# Side-chain swaps in a nanobody against a Leuconostoc heavy metal-binding domain-containing protein

The starting design is a nanobody (VHH) that lies across a helical face of its target, a heavy metal-binding domain-containing protein from Leuconostoc. CDR1, CDR2 and several framework residues meet the helix, while CDR3 forms backbone hydrogen bonds with a neighbouring strand. All structures and binding outcomes here are computed, and none has been measured.

Target sequence: MSVNVVKDAISGIKGILGGKSNSYSEEFSKGRELALVALKSQAALLSANIIIDVCVDYNQFVNSDIMLIVVTARGTAAVIE

Starting nanobody: QVQLQESGGGLVQAGGSLRLSCAASRSIPNIDQENWYRQPPGMQRELVATILSSGRTYYADSVKGRFTISRDRARNTVYLQMNSLKPEDTGVYYCNAIELGPRPGTLYNYWGQGTQVTVSS

Modelled complex:
Amino acid sequence: MSVNVVKDAISGIKGILGGKSNSYSEEFSKGRELALVALKSQAALLSANIIIDVCVDYNQFVNSDIMLIVVTARGTAAVIE
Amino acid sequence: QVQLQESGGGLVQAGGSLRLSCAASRSIPNIDQENWYRQPPGMQRELVATILSSGRTYYADSVKGRFTISRDRARNTVYLQMNSLKPEDTGVYYCNAIELGPRPGTLYNYWGQGTQVTVSS
Repeated sequence: MSVNVVKDAISGIKGILGGKSNSYSEEFSKGRELALVALKSQAALLSANIIIDVCVDYNQFVNSDIMLIVVTARGTAAVIE
Repeated sequence: QVQLQESGGGLVQAGGSLRLSCAASRSIPNIDQENWYRQPPGMQRELVATILSSGRTYYADSVKGRFTISRDRARNTVYLQMNSLKPEDTGVYYCNAIELGPRPGTLYNYWGQGTQVTVSS
């Protein structure tokens, strides 16, 4: 089995905008899901069949009426044979 | 091996509608996401719409409100309903399915051959 790196760094970034009434944990879960979707879509365009070293980062910005959660998923796109 | 086949493309006047279908040759049990991409003439392939295993959908800003992605699990088919078509929507439309692989981090990517959509003014 060999691993051939196609692109060292790919990322998916998703912001989730919610109101005060939204569940805190639900918004983080939604953001993570969509960021990973974006990451996988980028890998698909590169014809990669594996993403290694996946890391997910979370940033939350809150004011009186708005909650913004920005989720960044990063990884390395590769082909294993 | 799973094969995807698009259908439903064609020539349509601006303001018209088309429904694209993407049929899979067999059920994909560990599906993660299903996507529609398009490639306008002389441009790169771009993501248009996504439906997740959860059913949540995502659309490119340029098609939001006009296009709807949906899934019929019984027929192993994903649809793209395209309304209020514009000449800018002209291109080859590709379906893509991403299945989770057996090893952590692995993915199987399935692509269709594409179907031409031409929107005349």

Numbering runs sequentially along each chain and follows no antibody scheme. Every swap is in the binder.

## Asparagine 35 to tyrosine

Asn35 in CDR1 only grazes target Ser41. The design ranks far lower than the start, with no reliable binding pose. There may be too little room here for an aromatic ring.

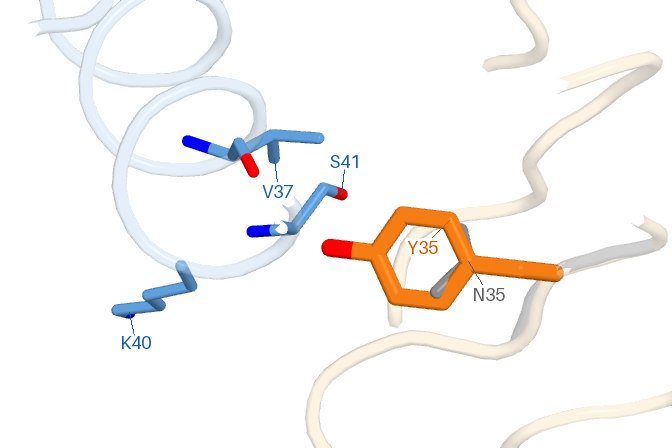
Asparagine 35 (gray) to tyrosine (orange), overlaid on the earlier pose, with target Val37, Lys40 and Ser41 in blue. Here and below, any dashes link polar atoms that lie close in one sampled model; only those that persist from model to model count as bonds in the text.

## Glycine 105 to methionine

Gly105 in CDR3 makes a backbone hydrogen bond with target Ile51. The design scores about level with the start, which remains the current lead. Methionine keeps the bond and rests against target Lys40, Ile51 and Val54, so extra contact alone need not improve a prediction.

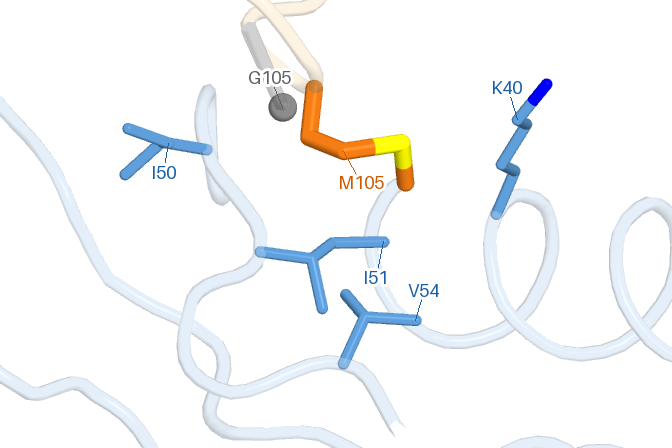
Glycine 105 to methionine, with target Lys40, Ile50, Ile51 and Val54.

## Threonine 50 to glycine, arginine 56 to methionine, leucine 107 to arginine

Binder Thr50 touches target Val37, Arg56 forms a salt bridge with target Glu33, and Leu107 meets target Asn49 and Ile51. Together the swaps are expected to reduce affinity sharply, and no convincing pose emerges. Lost packing and lost charge pairing could both contribute.

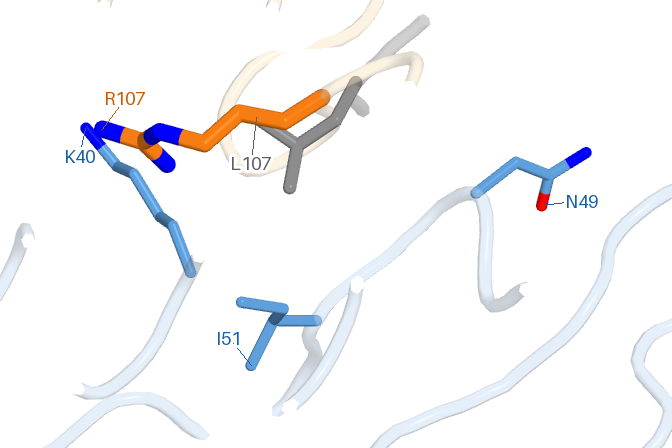
Leucine 107 to arginine, overlaid on the earlier pose, with target Lys40, Asn49 and Ile51.

## Serine 54 to glycine

Ser54 in CDR2 lightly brushes target Glu33. The ranking hardly moves, and the swap is not kept. Glycine makes no lasting contact, suggesting that the serine contributes little at this stage.

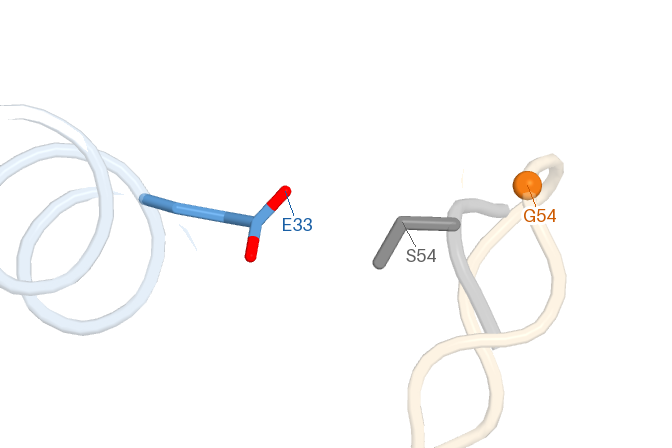
Serine 54 to glycine, with target Glu33.

## Glutamine 33 to histidine, arginine 103 to lysine, asparagine 109 to aspartate

Binder Gln33 hydrogen-bonds to target Val37 and Ser41, and Arg103 touches target Met1. Binder Asn109 lies against target Ala44 and bonds to the backbone of target Ala48. This design scores far below the current lead and has no dependable pose. Aspartate cannot donate a hydrogen bond as asparagine does, which is one possible cause among the three swaps.

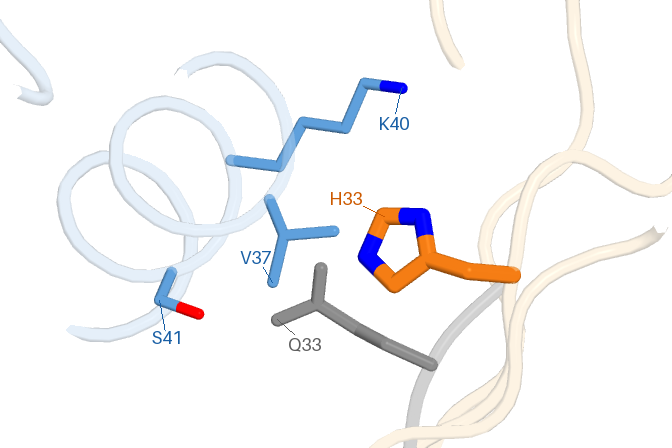
Glutamine 33 to histidine, with target Val37, Lys40 and Ser41.

## Leucine 52 to tyrosine, asparagine 96 to tyrosine, threonine 106 to serine

Binder Leu52 covers target Glu33 and Val37, Asn96 just reaches target Ala44, and Thr106 contacts target Ile50. The design is predicted to bind much worse, and its placement is uncertain. Two new rings may crowd the helix, though neither is tested alone.

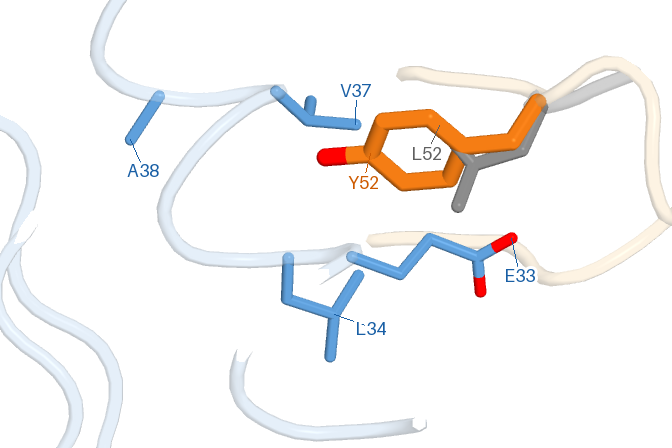
Leucine 52 to tyrosine, overlaid on the earlier pose, with target Glu33, Leu34, Val37 and Ala38.

## Glutamine 33 to leucine, arginine 103 to tyrosine, threonine 106 to tyrosine

Binder Gln33 bonds to the target helix, while Arg103 and Thr106 touch target Met1 and Ile50 respectively. Predicted binding is essentially unchanged, so the current lead stays. Leu33 trades hydrogen bonds for packing against target Val37 and Lys40, Tyr103 has no stable partner, and Tyr106 reaches target Ile50 and Ile80. Gains and losses may cancel.

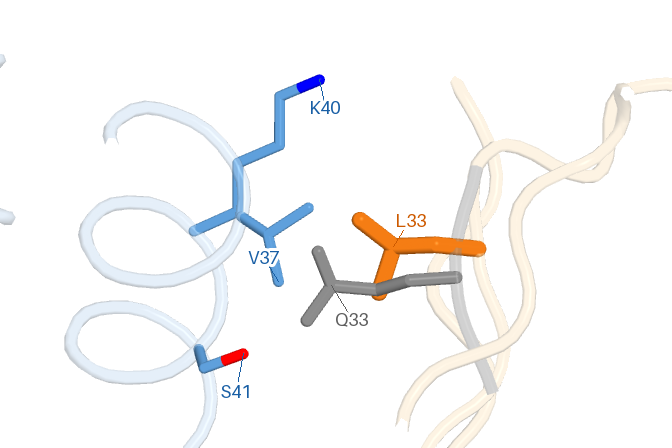
Glutamine 33 to leucine, with target Val37, Lys40 and Ser41.

## Glutamine 33 to tryptophan

Here binder Gln33, the partner of target Val37 and Ser41, changes alone. The design ranks far worse and finds no trustworthy pose. Since leucine is tolerated in the previous combination, bulk is a likelier problem than lost hydrogen bonds.

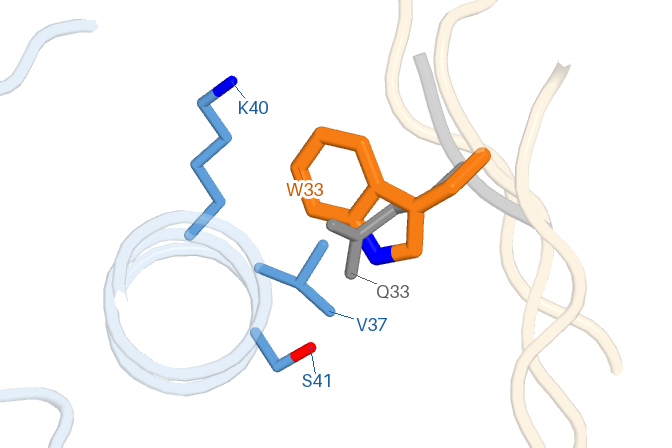
Glutamine 33 to tryptophan, overlaid on the earlier pose, with target Val37, Lys40 and Ser41.

## Serine 54 to tyrosine

Binder Ser54 has only marginal contact with target Glu33. The design ranks alongside the current lead and is set aside. Tyrosine hydrogen-bonds to that glutamate, perhaps gaining little over the water it would displace.

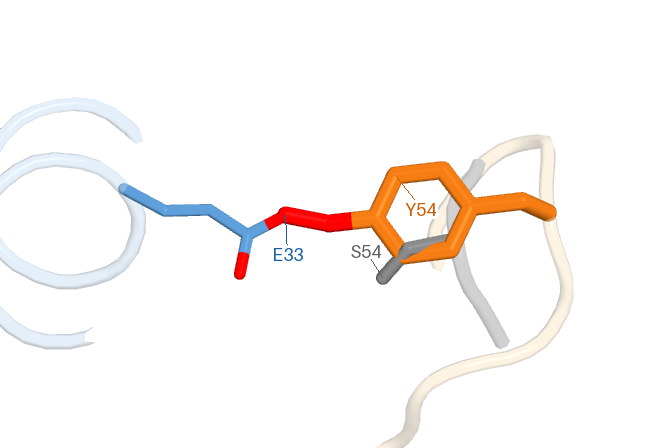
Serine 54 to tyrosine, with target Glu33.

## Tyrosine 108 to glutamine

Tyr108 in CDR3 has no consistent contact with the target. This design scores above the start and becomes the current lead. Glutamine also lacks a partner, although binder Tyr37 and Leu47 now meet target Ser41, and binder Tyr58 meets target Leu34. The contacts do not clearly explain the gain.

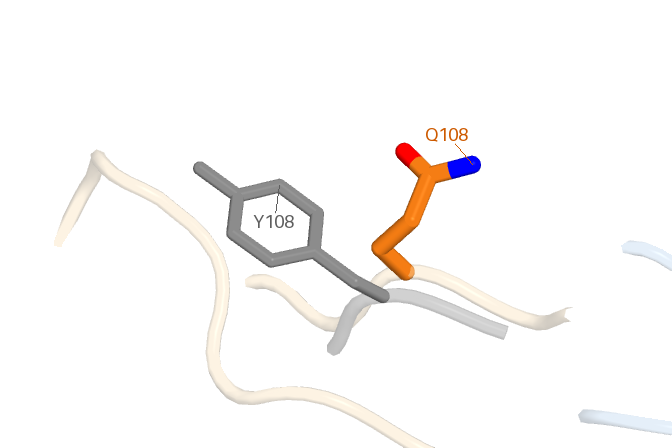
Tyrosine 108 to glutamine, with no target residue close enough to draw.

## Tyrosine 58 to leucine, arginine 103 to glutamine, leucine 107 to phenylalanine

Binder Tyr58 now hydrogen-bonds to target Glu33 and covers target Leu34 and Val37. Binder Arg103 touches target Met1, and Leu107 pairs with the backbone of target Asn49. The design ranks lower than the current lead. Phe107 packs broadly along the target strand, but Leu58 and Gln103 make only glancing contacts, and those losses may outweigh it.

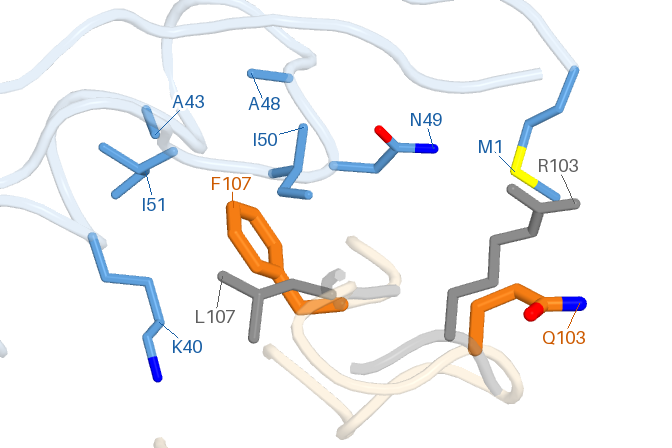
Leucine 107 to phenylalanine and arginine 103 to glutamine, with target residues including Met1, Lys40, Asn49 and Ile51.

## Leucine 52 to lysine, tyrosine 58 to aspartate, asparagine 109 to aspartate

Binder Leu52 and Tyr58 both lie over target Glu33 and Val37, while Asn109 meets target Ala44 and Ala48. Predicted binding is far worse, with no credible pose. All three swaps put charges near nonpolar surface, where shedding water is probably costly.

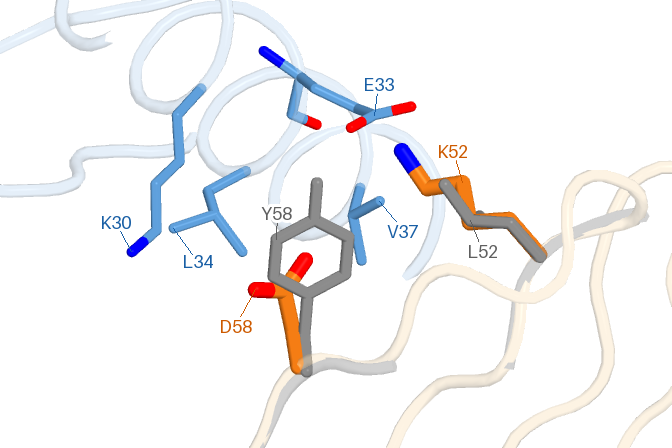
Tyrosine 58 to aspartate and leucine 52 to lysine, overlaid on the earlier pose, with target Lys30, Glu33, Leu34 and Val37.

## Glutamine 33 to alanine

In the current lead, Gln33 rests against target Val37 and Lys40. The swap is expected to reduce affinity greatly. Alanine scarcely reaches target Lys40, the pose shifts, and hydrogen bonds to the backbone of target Ser41 and Asn49 disappear. With tryptophan also disfavored, this position appears to need a medium-sized side chain.

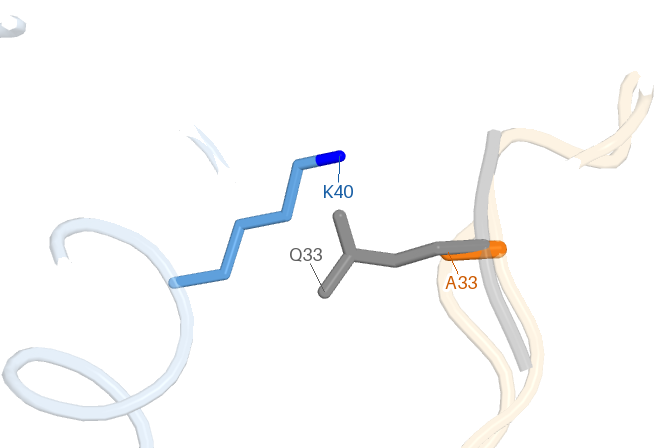
Glutamine 33 to alanine, with the old binder overlaid on the new pose beside target Lys40.

## Leucine 52 to threonine, tyrosine 58 to leucine, asparagine 109 to valine

Binder Leu52 and Tyr58 share the patch around target Glu33 and Val37, and Asn109 contacts target Ala44 and Ala48. The design ranks higher, and all three swaps pass into the current lead.

Thr52 hydrogen-bonds to target Glu33 while still touching target Val37. Leu58 meets target Lys14 and Leu34, and Val109 stays against target Ala44. Binder Asn35 and Ser54 gain hydrogen bonds to target Ser41 and Glu33 respectively. Better polar pairing may help, but no single swap earns the credit. Leu58, for instance, also appears in an earlier design that ranks lower.

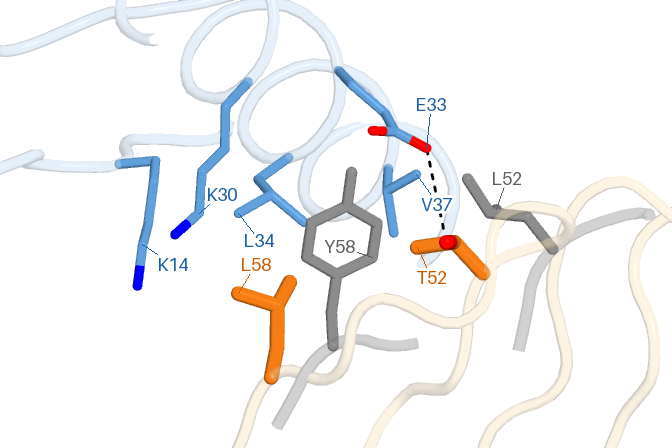
Tyrosine 58 to leucine and leucine 52 to threonine, with target Lys14, Lys30, Glu33, Leu34 and Val37.

## Isoleucine 98 to tryptophan

Ile98 in CDR3 sits against target Lys40 and Ala44. This swap is expected to enhance affinity and joins the current lead. Tryptophan touches target Lys40, Ala43 and Ile51, plausibly helping by spanning helix and strand. The pose shifts too, and binder Gln33 now hydrogen-bonds to target Lys40 in place of Val37 and Ser41.

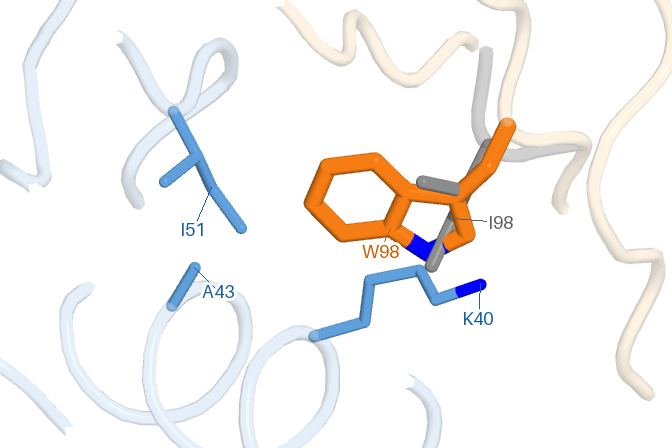
Isoleucine 98 to tryptophan, with the old binder overlaid on the new pose beside target Lys40, Ala43 and Ile51.

## Threonine 52 to leucine, leucine 107 to isoleucine, glutamine 108 to threonine

Binder Thr52 bonds to target Glu33, Leu107 lies against target Lys40 and Ile51, and Gln108 now touches target Ile50. The design scores below the current lead. Leu52 loses the hydrogen bond, Ile107 keeps its backbone pairing but packs against target Val54 instead, and Thr108 only skims the strand. Any of these could account for the drop.

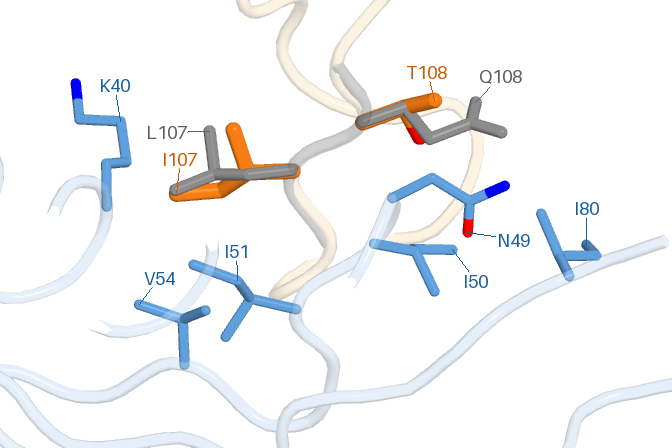
Leucine 107 to isoleucine and glutamine 108 to threonine, with target residues including Lys40, Ile50, Ile51 and Val54.

## Tryptophan 98 to phenylalanine

Binder Trp98 spans target Lys40, Ala43 and Ile51. With phenylalanine the design is predicted to bind worse, so tryptophan stays. The smaller ring keeps the other contacts but misses target Ala43, suggesting that tryptophan fills this site better than either phenylalanine or isoleucine.

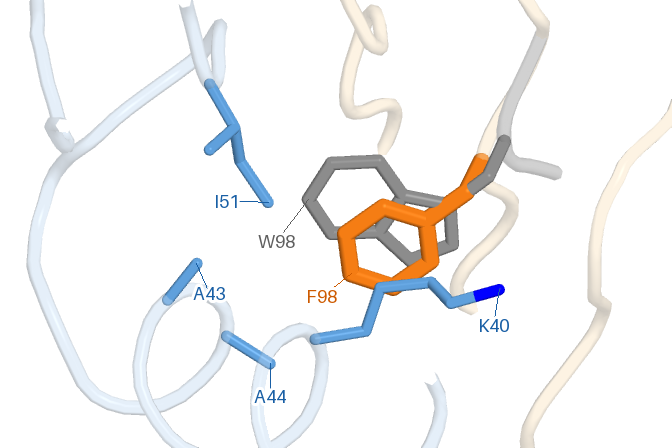
Tryptophan 98 to phenylalanine, with target Lys40, Ala43, Ala44 and Ile51.

## The final design

The best design carries leucine 52 to threonine, tyrosine 58 to leucine, isoleucine 98 to tryptophan, tyrosine 108 to glutamine and asparagine 109 to valine. It ranks far higher than the start, and its interface is predicted with confidence.

Final nanobody: QVQLQESGGGLVQAGGSLRLSCAASRSIPNIDQENWYRQPPGMQRELVATITSSGRTLYADSVKGRFTISRDRARNTVYLQMNSLKPEDTGVYYCNAWELGPRPGTLQVYWGQGTQVTVSS

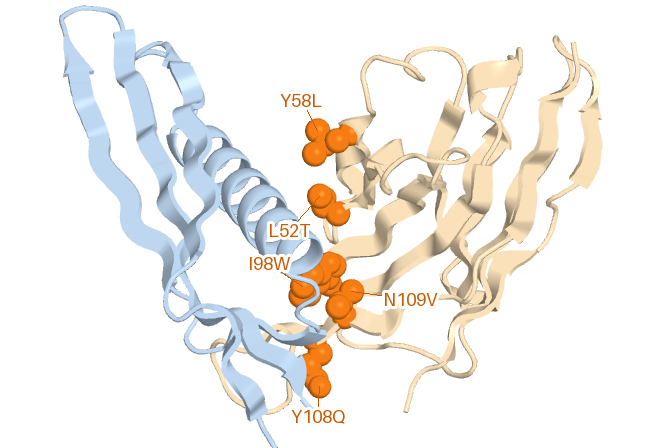
The final complex, with the target pale blue, the binder pale orange and the changed side chains as orange spheres.

## What this target wants from a binder

The predictions favor a large aromatic side chain, tryptophan, at binder position 98, between the target's helix and strand. Beside it, binder positions 105, 107 and 109 form backbone hydrogen bonds along target Asn49 to Val54. Binder Leu107 adds nonpolar packing, while Thr106 and Gln108 cover target Ile50.

On the helix, the favored design pairs binder Asp32 and a medium-sized Gln33 with target Lys40. It surrounds target Glu33 with the hydroxyls of binder Thr52 and Ser54 and the positive charge of Arg56, and it sets binder Leu58 against target Leu34 and Val37.

The predictions disfavor very small or very large residues at binder position 33, and tyrosine at 35. New charges at binder positions 52, 58, 107 and 109 also look best avoided, although that evidence comes only from combined swaps.